The target was a lipocalin-like domain-containing protein from Mesoflavibacter.

Target sequence: MYFNRLLLVLLCFTLWSCSNDDDNTTTDNNILIGKWLRSDYDNTYEHSIHFEDNDFGYTADKHTTAEGIVSTAISFDWSVSNNKITLVFDSHTIISNYSFTENGNLIINDLSTLEFIKQ

Starting antibody Fv, with heavy (HC) and light (LC) chains each numbered sequentially: VH: QVQLVQSGAEVKKPGASVKVSCKASGYNINFYAINWVRQATGQGLEWMGWMNLRGGFTGYAQKFQGRVTMTRNTSISTAYMELSSLRSEDTAVYYCARTSEPYLFSFDHAMGVWGQGTTVTVSS VL: QSVLTQPPSVSAAPGQKVTISCSGSSSNIGFLGVYWYQQLPGTAPKLLIYSNDERPSGIPDRFSGSKSGTSATLGITGLQTGDEADYYCGTSDISLNGDGVFGGGTKLTVL

Folding the sequences together gives this model.
Amino acid sequence: MYFNRLLLVLLCFTLWSCSNDDDNTTTDNNILIGKWLRSDYDNTYEHSIHFEDNDFGYTADKHTTAEGIVSTAISFDWSVSNNKITLVFDSHTIISNYSFTENGNLIINDLSTLEFIKQ
Amino acid sequence: QVQLVQSGAEVKKPGASVKVSCKASGYNINFYAINWVRQATGQGLEWMGWMNLRGGFTGYAQKFQGRVTMTRNTSISTAYMELSSLRSEDTAVYYCARTSEPYLFSFDHAMGVWGQGTTVTVSS
Amino acid sequence: QSVLTQPPSVSAAPGQKVTISCSGSSSNIGFLGVYWYQQLPGTAPKLLIYSNDERPSGIPDRFSGSKSGTSATLGITGLQTGDEADYYCGTSDISLNGDGVFGGGTKLTVL
Repeated sequence: MYFNRLLLVLLCFTLWSCSNDDDNTTTDNNILIGKWLRSDYDNTYEHSIHFEDNDFGYTADKHTTAEGIVSTAISFDWSVSNNKITLVFDSHTIISNYSFTENGNLIINDLSTLEFIKQ
Repeated sequence: QVQLVQSGAEVKKPGASVKVSCKASGYNINFYAINWVRQATGQGLEWMGWMNLRGGFTGYAQKFQGRVTMTRNTSISTAYMELSSLRSEDTAVYYCARTSEPYLFSFDHAMGVWGQGTTVTVSS
Repeated sequence: QSVLTQPPSVSAAPGQKVTISCSGSSSNIGFLGVYWYQQLPGTAPKLLIYSNDERPSGIPDRFSGSKSGTSATLGITGLQTGDEADYYCGTSDISLNGDGVFGGGTKLTVL
């Protein structure tokens, strides 16, 4: 009786690194957190999407001009379920397939045809 | 239905501080910024700064940098503007205003929804 | 310090047209979108025009906006006695790190 409990404890310690398989949704949530720069950026224009904890995110547009830098940010709520990402804006909702390229770039099919590069 | 309701009038002495509240209702506060604008009697409008309630980001007008603090309590959908080291020139009506578009941040400060205003009188 | 200049007053009879000018610089009107506010006596400002020439829902088309270079204009046709108010132009100024700026206001009298 007592040895069986001890063996179970030792088994958990030896296998703890294997017992924490996350589902794809949880793993993708962790990968998504951060800043993603849309691939069409240049010296004058950047579009980025930001995913933060607590279902919070925003898009940002940055324009660099001779007069200075001008930025705009629009917030959304977000979630991932059933291999889809949902972005909830004030006036509309985007529900999209998403994927990661071999280089780790993000594609959100119904948001943009362009890849997003993790920063 | 969209409303910004401000706290009542204040009378303060020079050197004191004032904190004006702005309670938002009828819309999703997470998608919009709140601006603060003041107007002295018989004078024009003066922009003081902005804040968003979701992220707590702020931007202060350079004139007020160091004297103004904008805070929020998201559980009651309320923004605050505190102005310190008051002078007689700070006597004004203080407005909170929401952006017309759902911007978390923008240089476009077009304000489609305004609070009723809070009169602050600074006198000895 | 506002860098936007408006005439202090304008007047016209009911049914007529007026324009209100707003002069700025390349760091504000010449660069960023212009908005216009109406302020009736004893009330908060009301947005009439944004993005130079766009009207919010509920603003009649007799109010119009335009921009040319570093100047903007509010046009009001078919004047009514209820249009008697103060009118402010506003924008942002990139040289002030995006601070909002307003004109000094124009008092419209309908005679």

All structures and binding effects here were computed by a model rather than measured.

## Mutant 1: HC E101N

We began in CDR-H3 with HC E101N, at a glutamate that had no steady contact with the target. The change was predicted to help binding. The asparagine made no steady contact either, and HC Arg54 lost a hydrogen bond to the backbone of target Asn54, so the contacts did not explain the gain. Perhaps shedding a negative charge suited this acidic site. This mutant became our template, the best design so far.

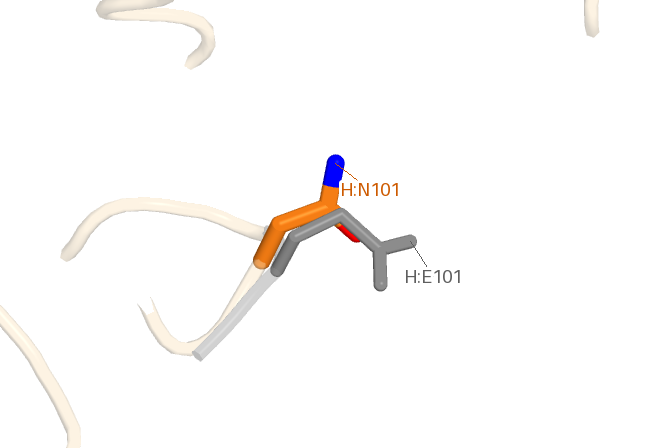
HC E101N, with the old side chain gray and the new one orange; target residues, blue in close-ups, were too distant to draw. Only one of the repeated predictions is pictured each time, with dashes for its possible hydrogen bonds; a bond that most other predictions lack is treated as absent in the text.

## Mutant 2: LC I94R

LC I94R replaced a CDR-L3 isoleucine that rested against target Glu67, Gly68 and Val70. For this variant, predicted binding deteriorated sharply. The model could not place the binder with confidence, leaving no contacts to read. Despite the nearby glutamate, a long, charged side chain may have fitted poorly here. We kept the isoleucine.

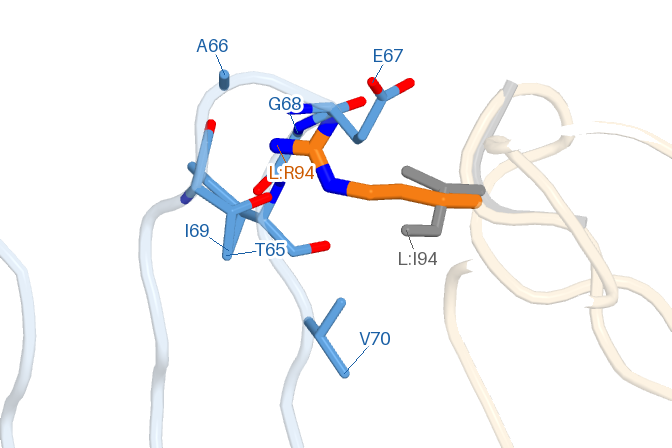
LC I94R, overlaid on the template's pose, beside target residues Thr65 through Val70.

## Mutant 3: HC S100V + LC L32F

Next came a pair, HC S100V + LC L32F. The serine, in CDR-H3, had no steady target contact, while the leucine, in CDR-L1, only grazed target Val70. Together, the changes left the antibody a stronger binder in the model.

LC Phe32 now packed against target Val70, LC Ile94 lost its contact with that valine, and HC Val100 found no steady partner. The larger ring may have covered the valine better, but neither change was tested alone. Both entered the template.

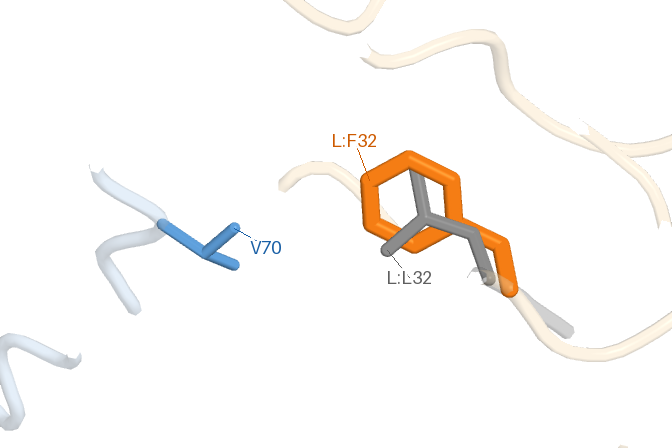
LC L32F beside target Val70.

## Mutant 4: HC F107M

HC F107M altered a CDR-H3 phenylalanine that also leaned on target Val70. This change had an essentially neutral influence on predicted binding. Methionine kept the contact, suggesting that a ring was unnecessary. Elsewhere, HC Phe57 reached target Tyr58 and HC Leu104 reached target Ile74, while LC Phe31 left target Thr65 and LC Phe32 left target Val70. Those gains and losses may have cancelled, and the template stood.

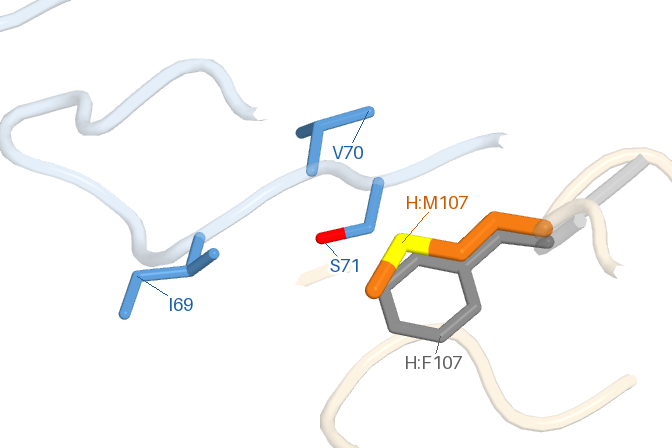
HC F107M with target Ile69, Val70 and Ser71.

## Mutant 5: LC N97D

LC N97D put a negative charge on a CDR-L3 position with no lasting target contact. With it present, the binder's modelled hold on the target stayed about the same. The aspartate did not engage the target either, which probably explained the indifference. The change was not carried forward.

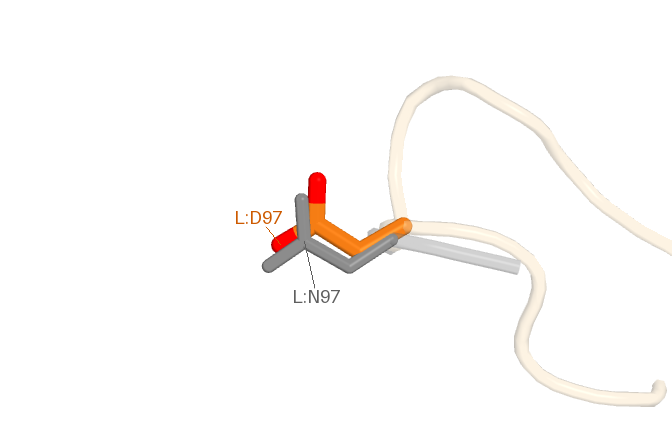
LC N97D, with no target residue near enough to draw.

## Mutant 6: HC Y103M

Back in CDR-H3, HC Y103M replaced a tyrosine lying across target Thr72 and Ile74. The change hurt predicted binding badly. Methionine lost both contacts and only brushed target Ala73. HC Arg54 regained its bond to the backbone of target Asn54, and HC Phe57 met target Tyr58, but these did not compensate. A broad ring apparently covered this strand as a thin, flexible chain could not, so the tyrosine stayed.

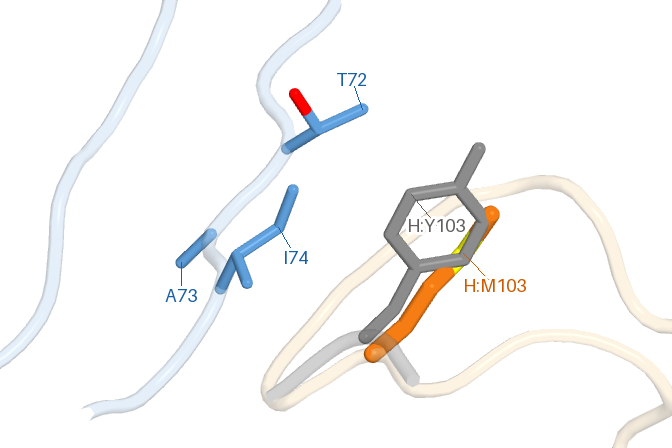
HC Y103M with target Thr72, Ala73 and Ile74.

## Mutant 7: HC Y32H + HC G55A

HC Y32H + HC G55A involved two loops. The CDR-H1 tyrosine packed against target Asp90 and hydrogen-bonded to it, whereas the CDR-H2 glycine had no steady contact. For this variant, binding was predicted to deteriorate.

HC His32 scarcely reached Asp90, and the hydrogen bond was gone, although HC Ala55 gained packing against target Phe56 and HC Leu104 against target Ile74. The shorter histidine was a plausible cause, but its effect could not be separated from the alanine's. Neither was kept.

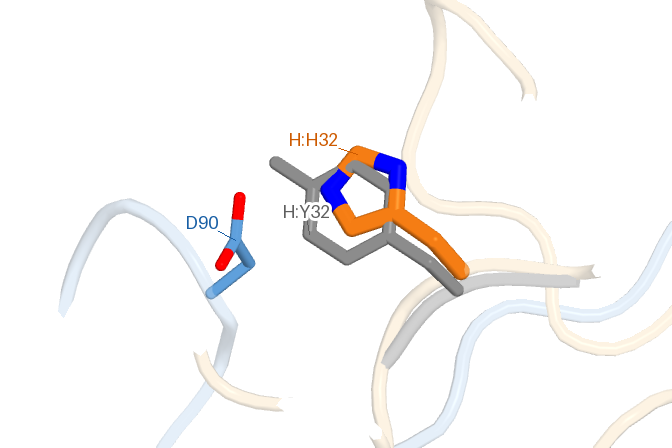
HC Y32H beside target Asp90.

## Mutant 8: HC N28T

HC N28T changed a CDR-H1 asparagine that had no regular partner on the target. It left the antibody a weaker binder by prediction. The threonine made glancing contact with target Asp90, and across the interface LC Phe32 came off target Val70. These small differences offered no clear explanation. The template kept its asparagine.

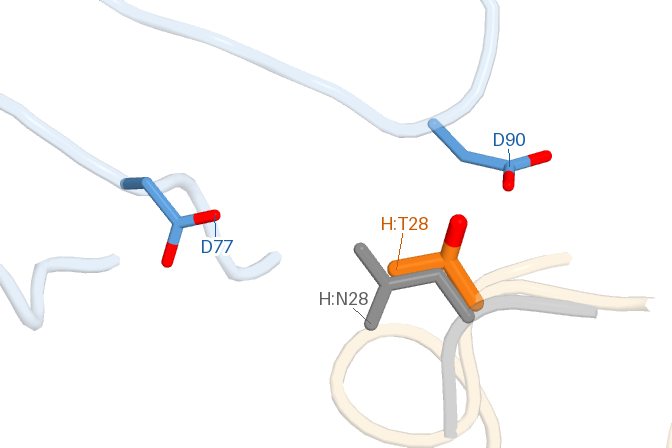
HC N28T with target Asp77 and Asp90.

## Mutant 9: HC R54G

HC R54G replaced a CDR-H2 arginine that formed a salt bridge with target Asp77, lay against target Phe56 and hydrogen-bonded to the backbone of target Asp55. In the model, this change disfavored binding.

Glycine retained only a faint touch on Phe56. HC Phe31 picked up target Asp77, but LC Phe31 and LC Phe32 lost target Thr65 and Val70, respectively. Losing the arginine's charge and reach was the likely cost, and the change was dropped.

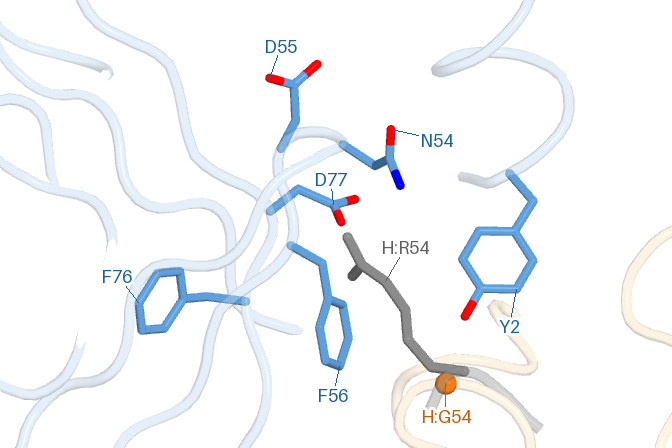
HC R54G with target residues including Asn54, Asp55, Phe56 and Asp77.

## Mutant 10: HC R54E

HC R54E reversed the charge of that same arginine, the partner of target Asp55, Phe56 and Asp77. With glutamate present, the binder's predicted hold loosened drastically, and no reliable pose emerged. Glycine had only removed an attraction, whereas glutamate probably added repulsion from the two aspartates, which would explain the larger loss. Arginine remained in the template.

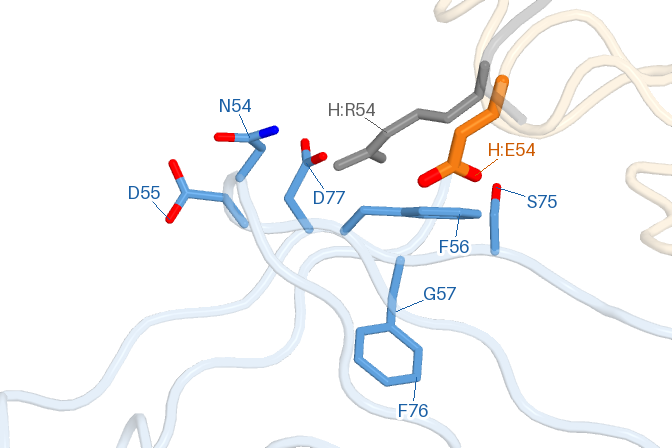
HC R54E, overlaid on the template's pose, near target Asn54, Asp55, Phe56 and Asp77.

## Mutant 11: HC F105R

HC F105R took us to a CDR-H3 phenylalanine that lay along target Ser71, Thr72 and Ala73, with a backbone-to-backbone hydrogen bond to the alanine. The change was predicted to hurt binding severely.

The backbone bond survived, but the packing vanished and the binder shifted. HC Arg54 lost its bond to target Asp55, and LC Phe31 lost target Thr65. Backbone pairing seemed insufficient without the ring to seat the loop, and we kept the phenylalanine.

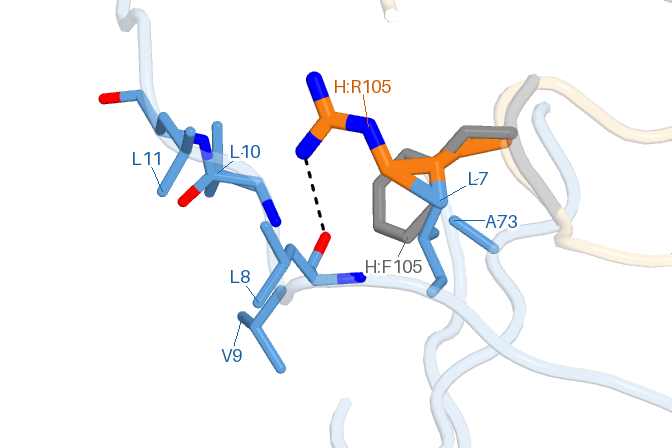
HC F105R, with the template overlaid on the mutant's pose, near target Leu7 through Leu11 and Ala73.

## Mutant 12: HC R54K + HC P102W

HC R54K + HC P102W exchanged both the arginine bridging to target Asp77 and a CDR-H3 proline resting on target Asp90. For this variant, computed binding deteriorated greatly, and the model found no dependable placement. Lysine kept the charge but lacked arginine's flat, hydrogen-bonding head, while tryptophan added bulk and removed a backbone constraint. Either or both could have been responsible, and the template was unchanged.

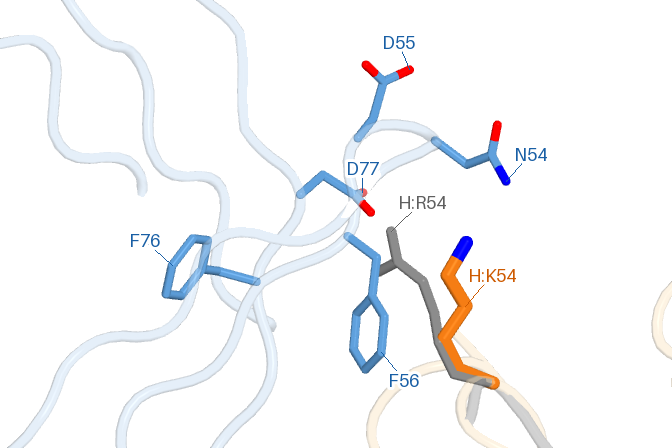
HC R54K, overlaid on the template's pose, near target Asn54, Asp55, Phe56 and Asp77.

## Mutant 13: HC F107P

HC F107P revisited the CDR-H3 phenylalanine on target Val70. It left the antibody a stronger predicted binder.

Proline still packed against the valine, and its neighbor HC Ser106 gained a hydrogen bond to target Thr72. HC Arg54 recovered its bond to the backbone of target Asn54 and HC Phe57 met target Tyr58, though LC Phe31 lost target Thr65. Since phenylalanine, methionine and proline all reached Val70, the advantage may have come from proline steadying the loop in a useful shape. This became the template.

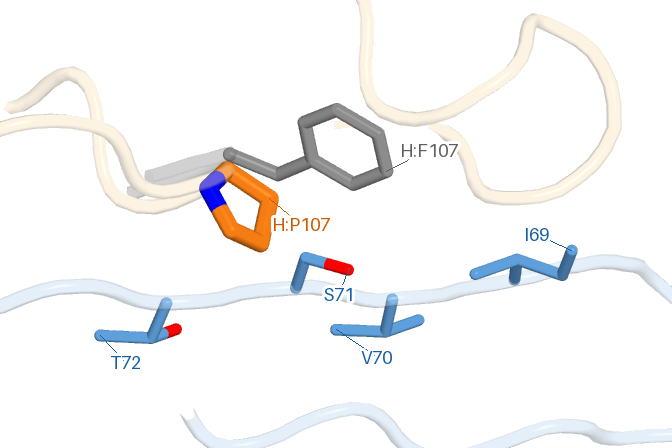
HC F107P with target Ile69, Val70, Ser71 and Thr72.

## Mutant 14: HC Y32L + HC L104Q

HC Y32L + HC L104Q replaced the tyrosine bonded to target Asp90 and a CDR-H3 leucine nestled among target Phe56, Tyr58, Ala73 and Ser75. That leucine's backbone also paired with Ala73. The two changes strongly disfavored predicted binding, and no trustworthy pose remained. Leucine could not supply tyrosine's hydroxyl, and polar glutamine probably suited the aromatic patch poorly, but their shares of the loss were unknown. Both were discarded.

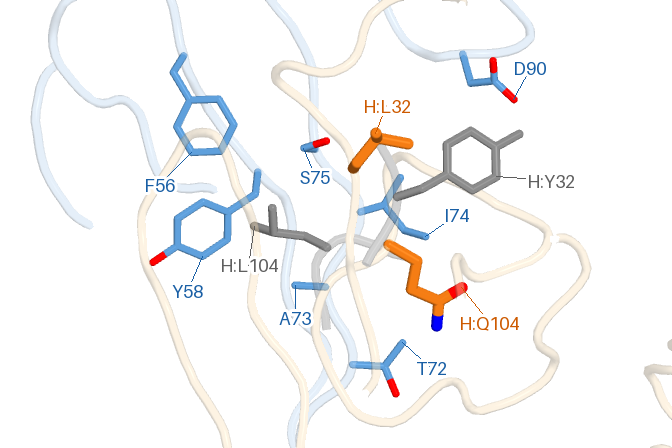
HC Y32L + HC L104Q with target residues including Phe56, Tyr58, Ala73, Ser75 and Asp90.

## Mutant 15: HC F57M

HC F57M swapped the CDR-H2 phenylalanine that now sat against target Tyr58. With methionine present, the binder's grip was expected to hold roughly steady. The new side chain only skimmed Tyr58, suggesting that this packing contributed little. The template stayed as it was.

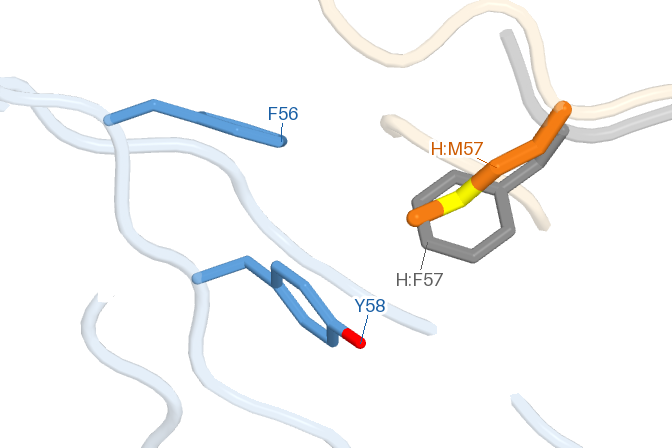
HC F57M with target Phe56 and Tyr58.

## What the target wanted

The best design overall was mutant 13, carrying HC S100V + HC E101N + HC F107P + LC L32F. It was predicted to bind far better than the starting antibody, with a confidently modelled interface.

Final sequence: VH: QVQLVQSGAEVKKPGASVKVSCKASGYNINFYAINWVRQATGQGLEWMGWMNLRGGFTGYAQKFQGRVTMTRNTSISTAYMELSSLRSEDTAVYYCARTVNPYLFSPDHAMGVWGQGTTVTVSS VL: QSVLTQPPSVSAAPGQKVTISCSGSSSNIGFFGVYWYQQLPGTAPKLLIYSNDERPSGIPDRFSGSKSGTSATLGITGLQTGDEADYYCGTSDISLNGDGVFGGGTKLTVL

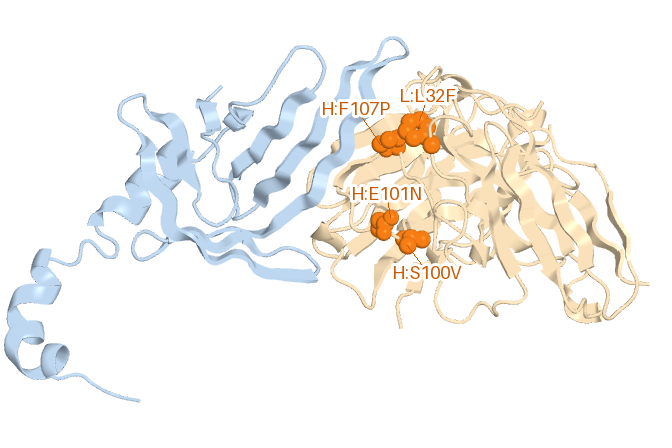
The whole final complex, with the target pale blue, the binder pale orange and side chains differing from the start as orange spheres.

The predictions favored a CDR-H3 laid along the target strand from Val70 to Ser75. Aromatic rings at HC 103 and 105 covered the strand, the backbones of HC 104 and 105 paired with target Ala73, and HC Leu104 reached target Phe56 and Tyr58. Proline did best of the residues tried at HC 107, with HC Ser106 bonding to target Thr72.

Around that core, the model favored arginine at HC 54, facing target Asp77, and nonpolar side chains at LC 31, 32 and 94, around target Glu67 to Val70. HC Asn30 and HC Phe31 met target Ser75, while HC Tyr32 and HC Pro102 held target Asp90. The case for HC Tyr32, Val100, Pro102 and Leu104, and for LC Phe32, rested on paired changes only.

Methionine at HC 57 or 107 and aspartate at LC 97 made little predicted difference, while asparagine was preferred at HC 28 and 101 for reasons the contacts left open. Above all, the predictions argued against a negative charge at HC 54, losing the ring at HC 103, and arginine in place of the nonpolar packing at HC 105 or LC 94.